Designing a helical minibinder against RodA

How can a small helical protein grip a surface made mostly of loops, where acidic, basic and greasy side chains lie among exposed backbone groups? That is the problem posed by this site on RodA, a rod shape-determining protein from Pseudomonadota. Every structure and binding verdict here comes from computation, with no experiment behind it.

Target sequence: MKHFAPAMMMLIALSMSSTSFAQQKSEGAPAPATAKVYFISPKDGDTVSAPIHIQFGLKGMGVAPAGVDFENTGHHHVLVDRDAVTATSPMMKDYMQTDIPDLLHFGKGQTEADVKLAPGKHTLQMVLGDQDHHPHNPPIFSERITITVK

Starting binder, 71 residues: QLTPEERRRRGLERKRSAYRQALARARARGLTRDETVARLQILADNLRSNAGDGVSAADHDRLLDEALAEL

This is the structural model for those sequences.
Amino acid sequence: MKHFAPAMMMLIALSMSSTSFAQQKSEGAPAPATAKVYFISPKDGDTVSAPIHIQFGLKGMGVAPAGVDFENTGHHHVLVDRDAVTATSPMMKDYMQTDIPDLLHFGKGQTEADVKLAPGKHTLQMVLGDQDHHPHNPPIFSERITITVK
Amino acid sequence: QLTPEERRRRGLERKRSAYRQALARARARGLTRDETVARLQILADNLRSNAGDGVSAADHDRLLDEALAEL
Repeated sequence: MKHFAPAMMMLIALSMSSTSFAQQKSEGAPAPATAKVYFISPKDGDTVSAPIHIQFGLKGMGVAPAGVDFENTGHHHVLVDRDAVTATSPMMKDYMQTDIPDLLHFGKGQTEADVKLAPGKHTLQMVLGDQDHHPHNPPIFSERITITVK
Repeated sequence: QLTPEERRRRGLERKRSAYRQALARARARGLTRDETVARLQILADNLRSNAGDGVSAADHDRLLDEALAEL
């Protein structure tokens, strides 16, 4: 019993060590870990009329237009009617050009915008993008909210 | 760092992809032609309002026309 346990643990440890270090790097520009994006409006649960007026909140970074390469800046993107994304979502490790029609892009550096959505329930989630539309490292994204469009 | 022309080219491709996916979703949901046109016009309005990649008004018109021709 004693003679087999160490060898089994060594094999398991080596296997786990090999898999633990295989990691994909993000391509996005660096950002402060304390940076946050959030909806100033609308709020989760709101009923609104189209066009929907969105006010973007940003803490710890500045807003710049797409294509401007400046430290601690980015521009807003809004995911519409998508599953909630997290820091480990595939989108966070790549260019947001794999976009579907449910990604609104605010590349003029807007801090607020009017958007049109069909009547009914919609989900919205913000993700900040760097000058080339990559999510930052670490990624900066909001909670997903649900609104009703009349 | 992208040039203005490269930024525009990528913007055009993103918008084409958005229209293509909107069409695929409309077909998957069995939307009528009129329902699909209405959704493409909403998408076009949002894309026009929120772009910052140098895509012109004429480019936007052409992209919408290309999508409508797929119906």

Each round edits the binder and compares it with the parent, the best design so far. The starting design is the first parent.

Round 1. What does R14H+A18V, on helix 1, do?

Result: Predicted affinity decreases. Binder R14 rests against target Q97, and A18 grazes target I100 and P101. The edits shorten a long cation and enlarge a small side chain. The variant has no reliable pose, so neither change can be singled out.

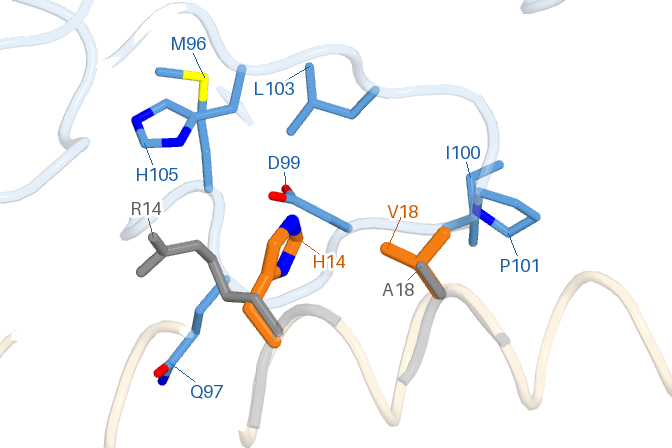
R14H+A18V overlaid on the parent's pose near target Q97, I100 and P101, with old side chains gray, new ones orange and target residues blue. Dashes in these pictures mark polar contacts in a single prediction; the text goes by what most predictions agree on, which may be fewer bonds.

Round 2. How does A22Q+L43Y, with an edit on each helix, fare?

Result: It is inferior by the score. Binder L43 packs against target P101, which A22 just reaches. Proline's ring favors nonpolar neighbors, so an amide and a bulky phenol may suit it poorly, though the variant's placement is uncertain.

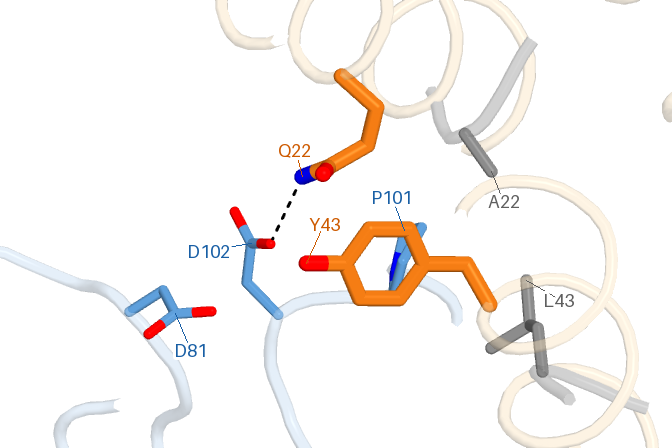
L43Y+A22Q near target P101 and D102.

Round 3. What follows from Q21K+R25H, on helix 1?

Result: The pair is predicted to impair binding. Binder Q21 lies against target I100 and P101, while R25 forms a salt bridge with target D102. No dependable pose emerges. Placing lysine's charge by a greasy patch is one possible cost.

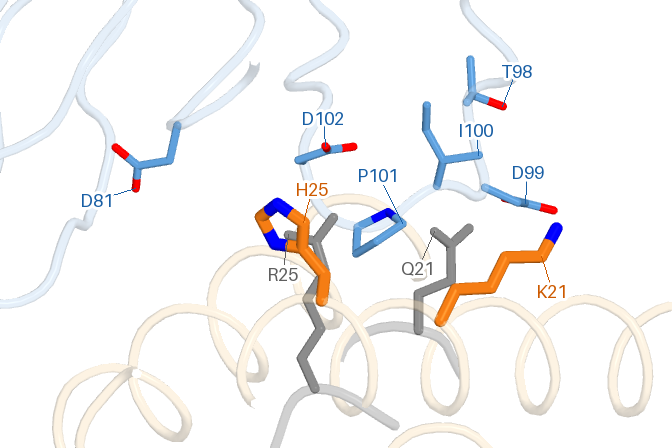
Q21K+R25H near target I100, P101 and D102.

Round 4. What about R25A+N46S, spanning both helices?

Result: Predicted affinity falls, and the docking becomes uncertain. Alanine cannot keep the bridge to target D102. Binder N46 packs on target L104 and hydrogen-bonds to the backbone of target K116, and serine may be too short to do both.

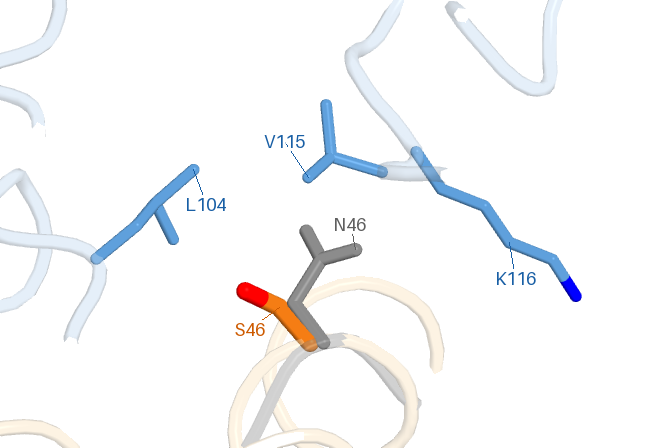
N46S overlaid on the parent's pose near target L104 and K116.

Round 5. What happens with T3S+A51S, in the opening loop and helix 2?

Result: The variant is superior by the score and becomes the parent. Binder position 3 has no steady contact before or after. S51 retains alanine's light touch on target H105 and K108 and adds G107. Binder S49 gains a backbone hydrogen bond to target K108, while R14 leaves target Q97. Helix 2 may sit better against this loop, but neither edit is tested alone.

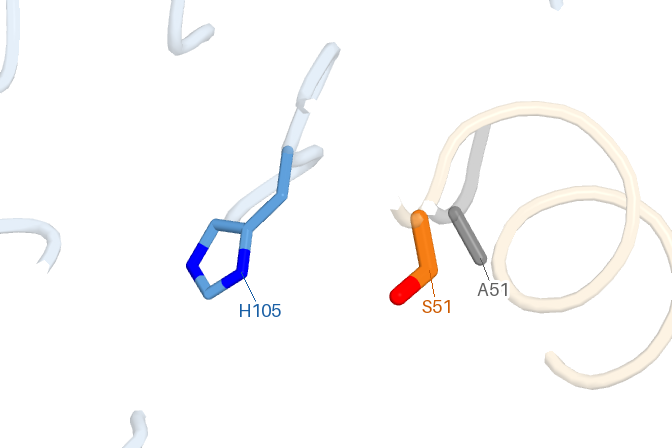
A51S beside target H105.

Round 6. How does N46I+S49D, on helix 2, compare?

Result: Predicted affinity decreases sharply, with no trustworthy pose. Isoleucine's side chain cannot replace binder N46's hydrogen bond to the target K116 backbone. Aspartate might seem suited to target K108, but S49 bonds to it through backbone, so a charge need not help.

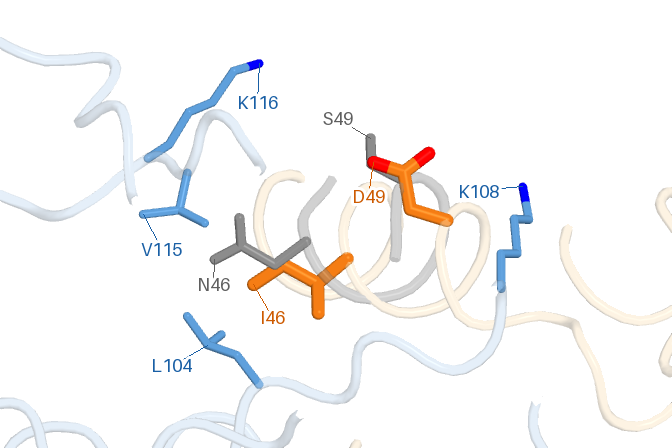
N46I+S49D near target L104, K108 and K116.

Round 7. What is the effect of N50D+S51E, also on helix 2?

Result: It is predicted to impair binding severely. Binder N50 packs on target F106, pairs backbone with G107 and hydrogen-bonds to Q110, with S51 alongside. The variant cannot be placed reliably. Adjacent carboxylates may be costly to strip of water in this close fit.

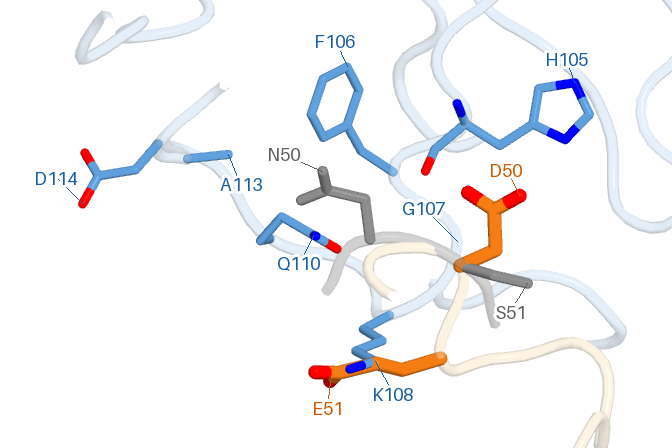
N50D+S51E overlaid on the parent's pose near target F106, G107 and Q110.

Round 8. What does L2A+R7V, near the N terminus, do?

Result: It is far inferior by the score and has no convincing pose. Binder L2 only brushes target D132, and R7 brushes target G67. Such faint contacts do not explain the loss.

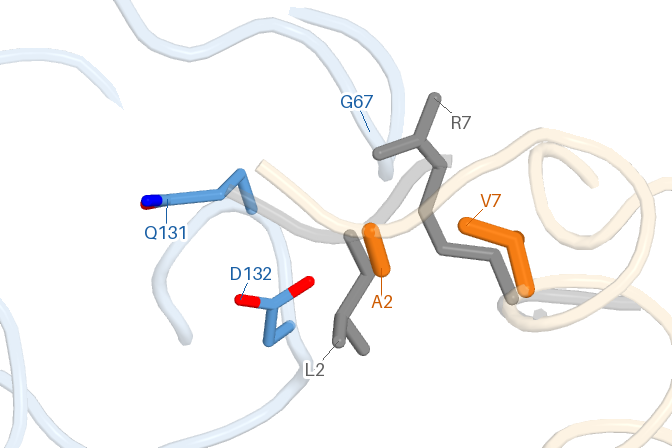
R7V+L2A overlaid on the parent's pose near target G67 and D132.

Round 9. How about Q1H+I42W, at the N terminus and on helix 2?

Result: Predicted affinity drops steeply. Binder Q1 skims target G67 and D69, whereas I42 packs against target K116. Tryptophan may be too large for that spot, though the uncertain docking leaves this a guess.

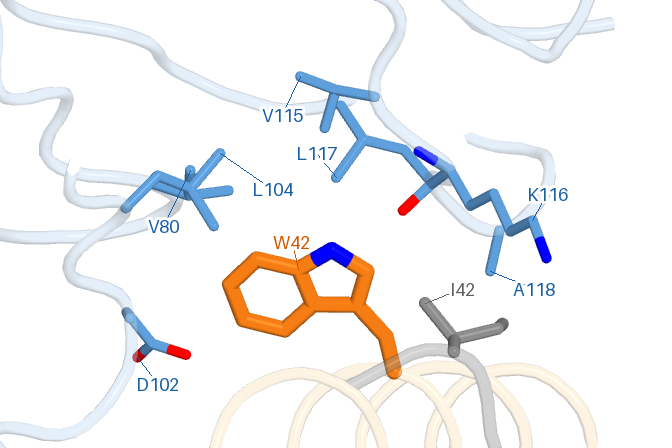
I42W near target K116 and A118.

Round 10. What comes of R14Y+D45T, one edit per helix?

Result: The pair is predicted to impair binding greatly, leaving no reliable pose. In this parent, binder R14 packs on target D99 and H133, salt-bridging the former and hydrogen-bonding to the latter. Binder D45 bridges to target K116. Neutral replacements can keep neither charge pair.

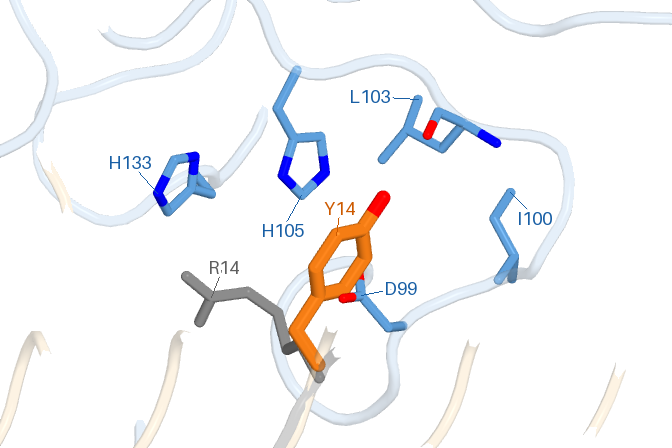
R14Y overlaid on the parent's pose near target D99 and H133.

Round 11. How does R14D+N46E, again on both helices, perform?

Result: It is much inferior by the score, and its placement is unresolved. Aspartate would face target D99 with a like charge. Glutamate lengthens binder position 46 and removes the amide donor that probably serves the target K116 backbone.

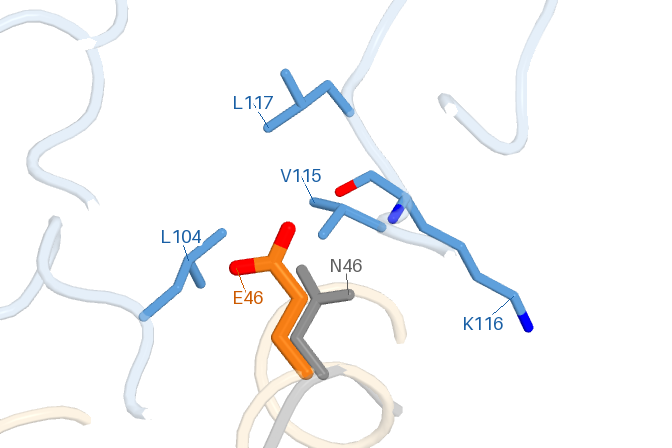
N46E overlaid on the parent's pose near target L104 and K116.

Round 12. What does R7T+R48W, on helices 1 and 2, bring?

Result: Predicted affinity decreases, and no firm pose is found. Binder R7 and R48 only graze target G67 and K108, respectively. Both positive charges go, but the contacts offer no clear explanation.

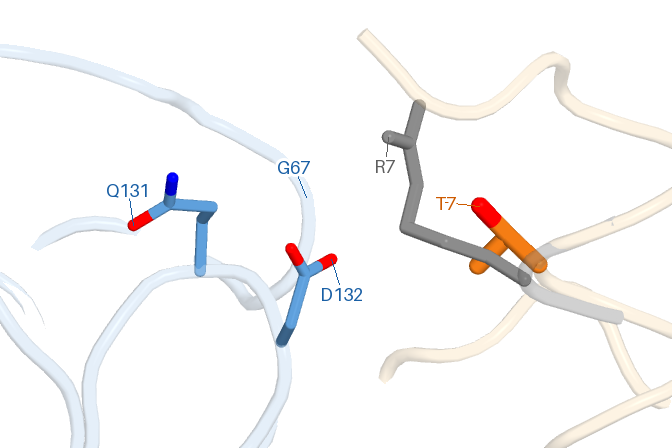
R7T overlaid on the parent's pose near target G67 and D132.

Round 13. What happens with R14H+S49R, on helices 1 and 2?

Result: A large decrease in affinity is predicted, without a dependable pose. Histidine, shorter and mostly neutral, is a poor substitute for binder R14 at target D99. Arginine at 49 would also bring positive charge toward target K108. Either could contribute.

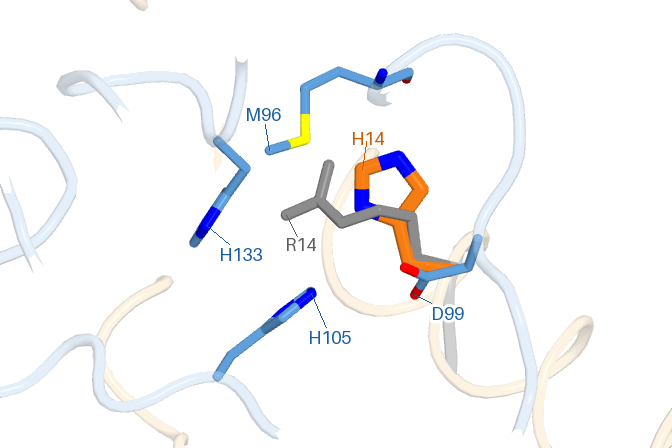
R14H overlaid on the parent's pose near target D99 and H133.

Round 14. How does L12M+K15Q, on helix 1, fare?

Result: Predicted affinity is essentially unchanged, and the parent stays. Binder position 12 has no steady contact either way. Q15 gives up lysine's light touch on target D99, and binder R14 loses its salt bridge there, so that bridge alone seems not to decide the outcome.

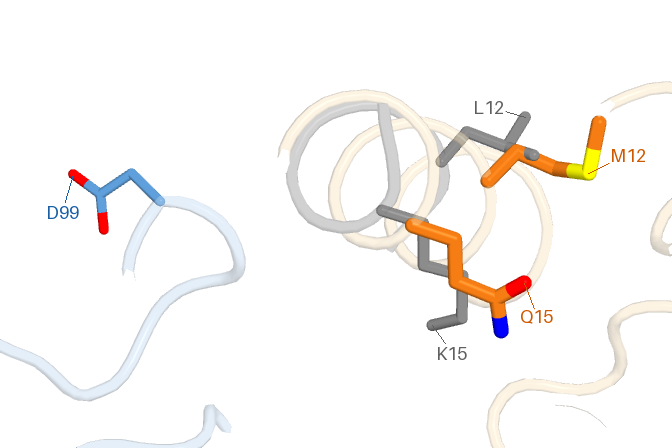
K15Q+L12M with target D99.

Round 15. What follows from R25Q+R48K, one on each helix?

Result: The pair is predicted to improve binding greatly and is carried forward. Binder Q25 loses arginine's bridge to target D102 and makes no steady contact, while K48 grazes target K108 as R48 did. These contacts do not explain the gain. They do show that the D102 bridge is dispensable here, so the losses in rounds 3 and 4 may stem from the accompanying edits.

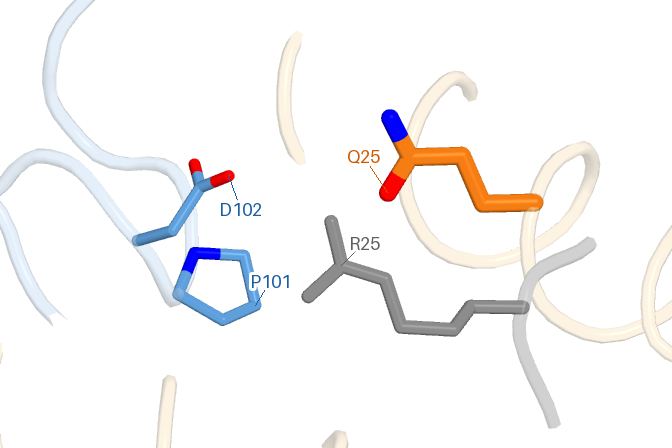
R25Q near target P101 and D102.

Round 16. What does K15R+L47P, on helices 1 and 2, do?

Result: Predicted affinity decreases markedly, and the pose is no longer reliable. In this parent, binder K15 and L47 both pack on target D99, with K15 forming a salt bridge. Arginine keeps the charge, whereas proline disrupts helical hydrogen bonding, making it the likelier cause.

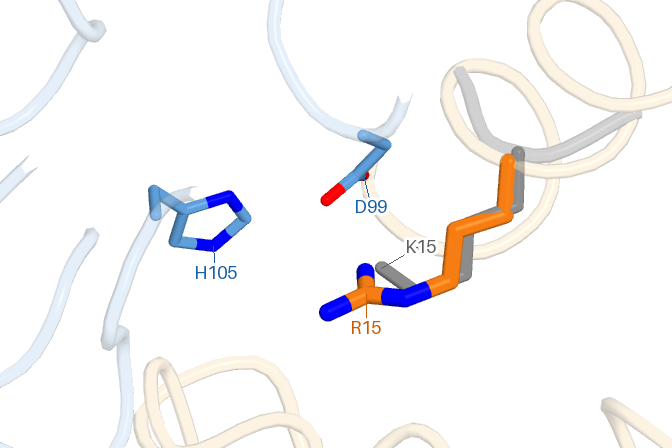
K15R overlaid on the parent's pose near target D99 and H105.

Round 17. What is the effect of Q21I+A22L, on helix 1?

Result: The variant is superior by the score and becomes the parent. Binder I21 trades glutamine's hydrogen bond to target Q97 for packing on Q97 and I100. L22 packs against target P101, which alanine scarcely reached. Hydrocarbon side chains seem to suit this patch, consistent with the losses involving lysine and glutamine in rounds 3 and 2, although neither edit is isolated.

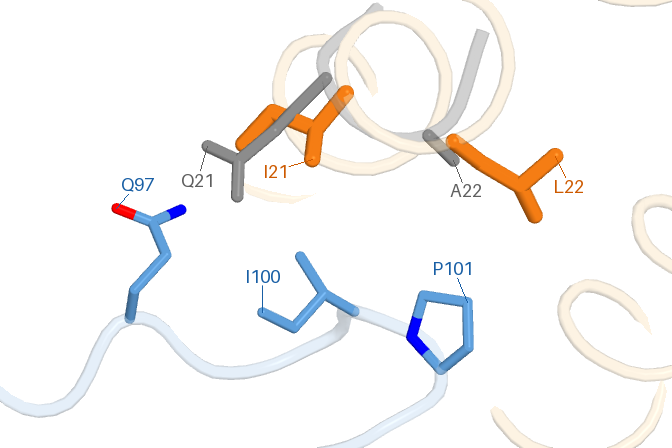
Q21I+A22L near target Q97, I100 and P101.

This design, carrying T3S+Q21I+A22L+R25Q+R48K+A51S, is the best overall. It is far superior to the start by the score, and its interface is predicted with confidence.

Final sequence: QLSPEERRRRGLERKRSAYRILLAQARARGLTRDETVARLQILADNLKSNSGDGVSAADHDRLLDEALAEL

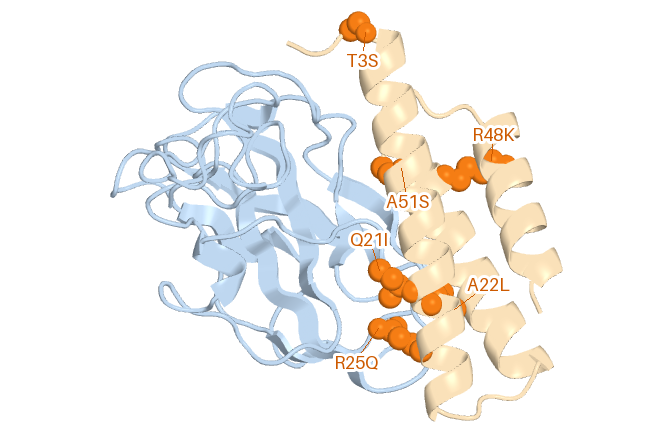
The final complex, with the target pale blue, the binder pale orange and side chains that differ from the start as orange spheres.

What does this target want? Since all edits come in pairs, preferences at single positions are inferences. The predictions favor nonpolar side chains around target I100 and P101, supplied by binder A18, I21, L22 and L43. At target D99 they favor long cations, R14 and K15, with L47 packing nearby. R14 also reaches target H133, and every variant replacing it scores lower.

On helix 2, the predictions favor aliphatic I42 and acidic D45 against target K116, and a neutral amide at N46 for target L104 and the K116 backbone. Small, uncharged polar residues at S49, N50 and S51 suit the target stretch from H105 to Q110, where much of the hydrogen bonding involves backbone. Glutamine at 25 and lysine at 48 are favored together, for unclear reasons.

The predictions argue against charges at binder positions 49 to 51, replacing N46 or R7, bulky aromatics at 42, 43 or 48, and proline within helix 2. They give no reason to insist on a salt bridge to target D102.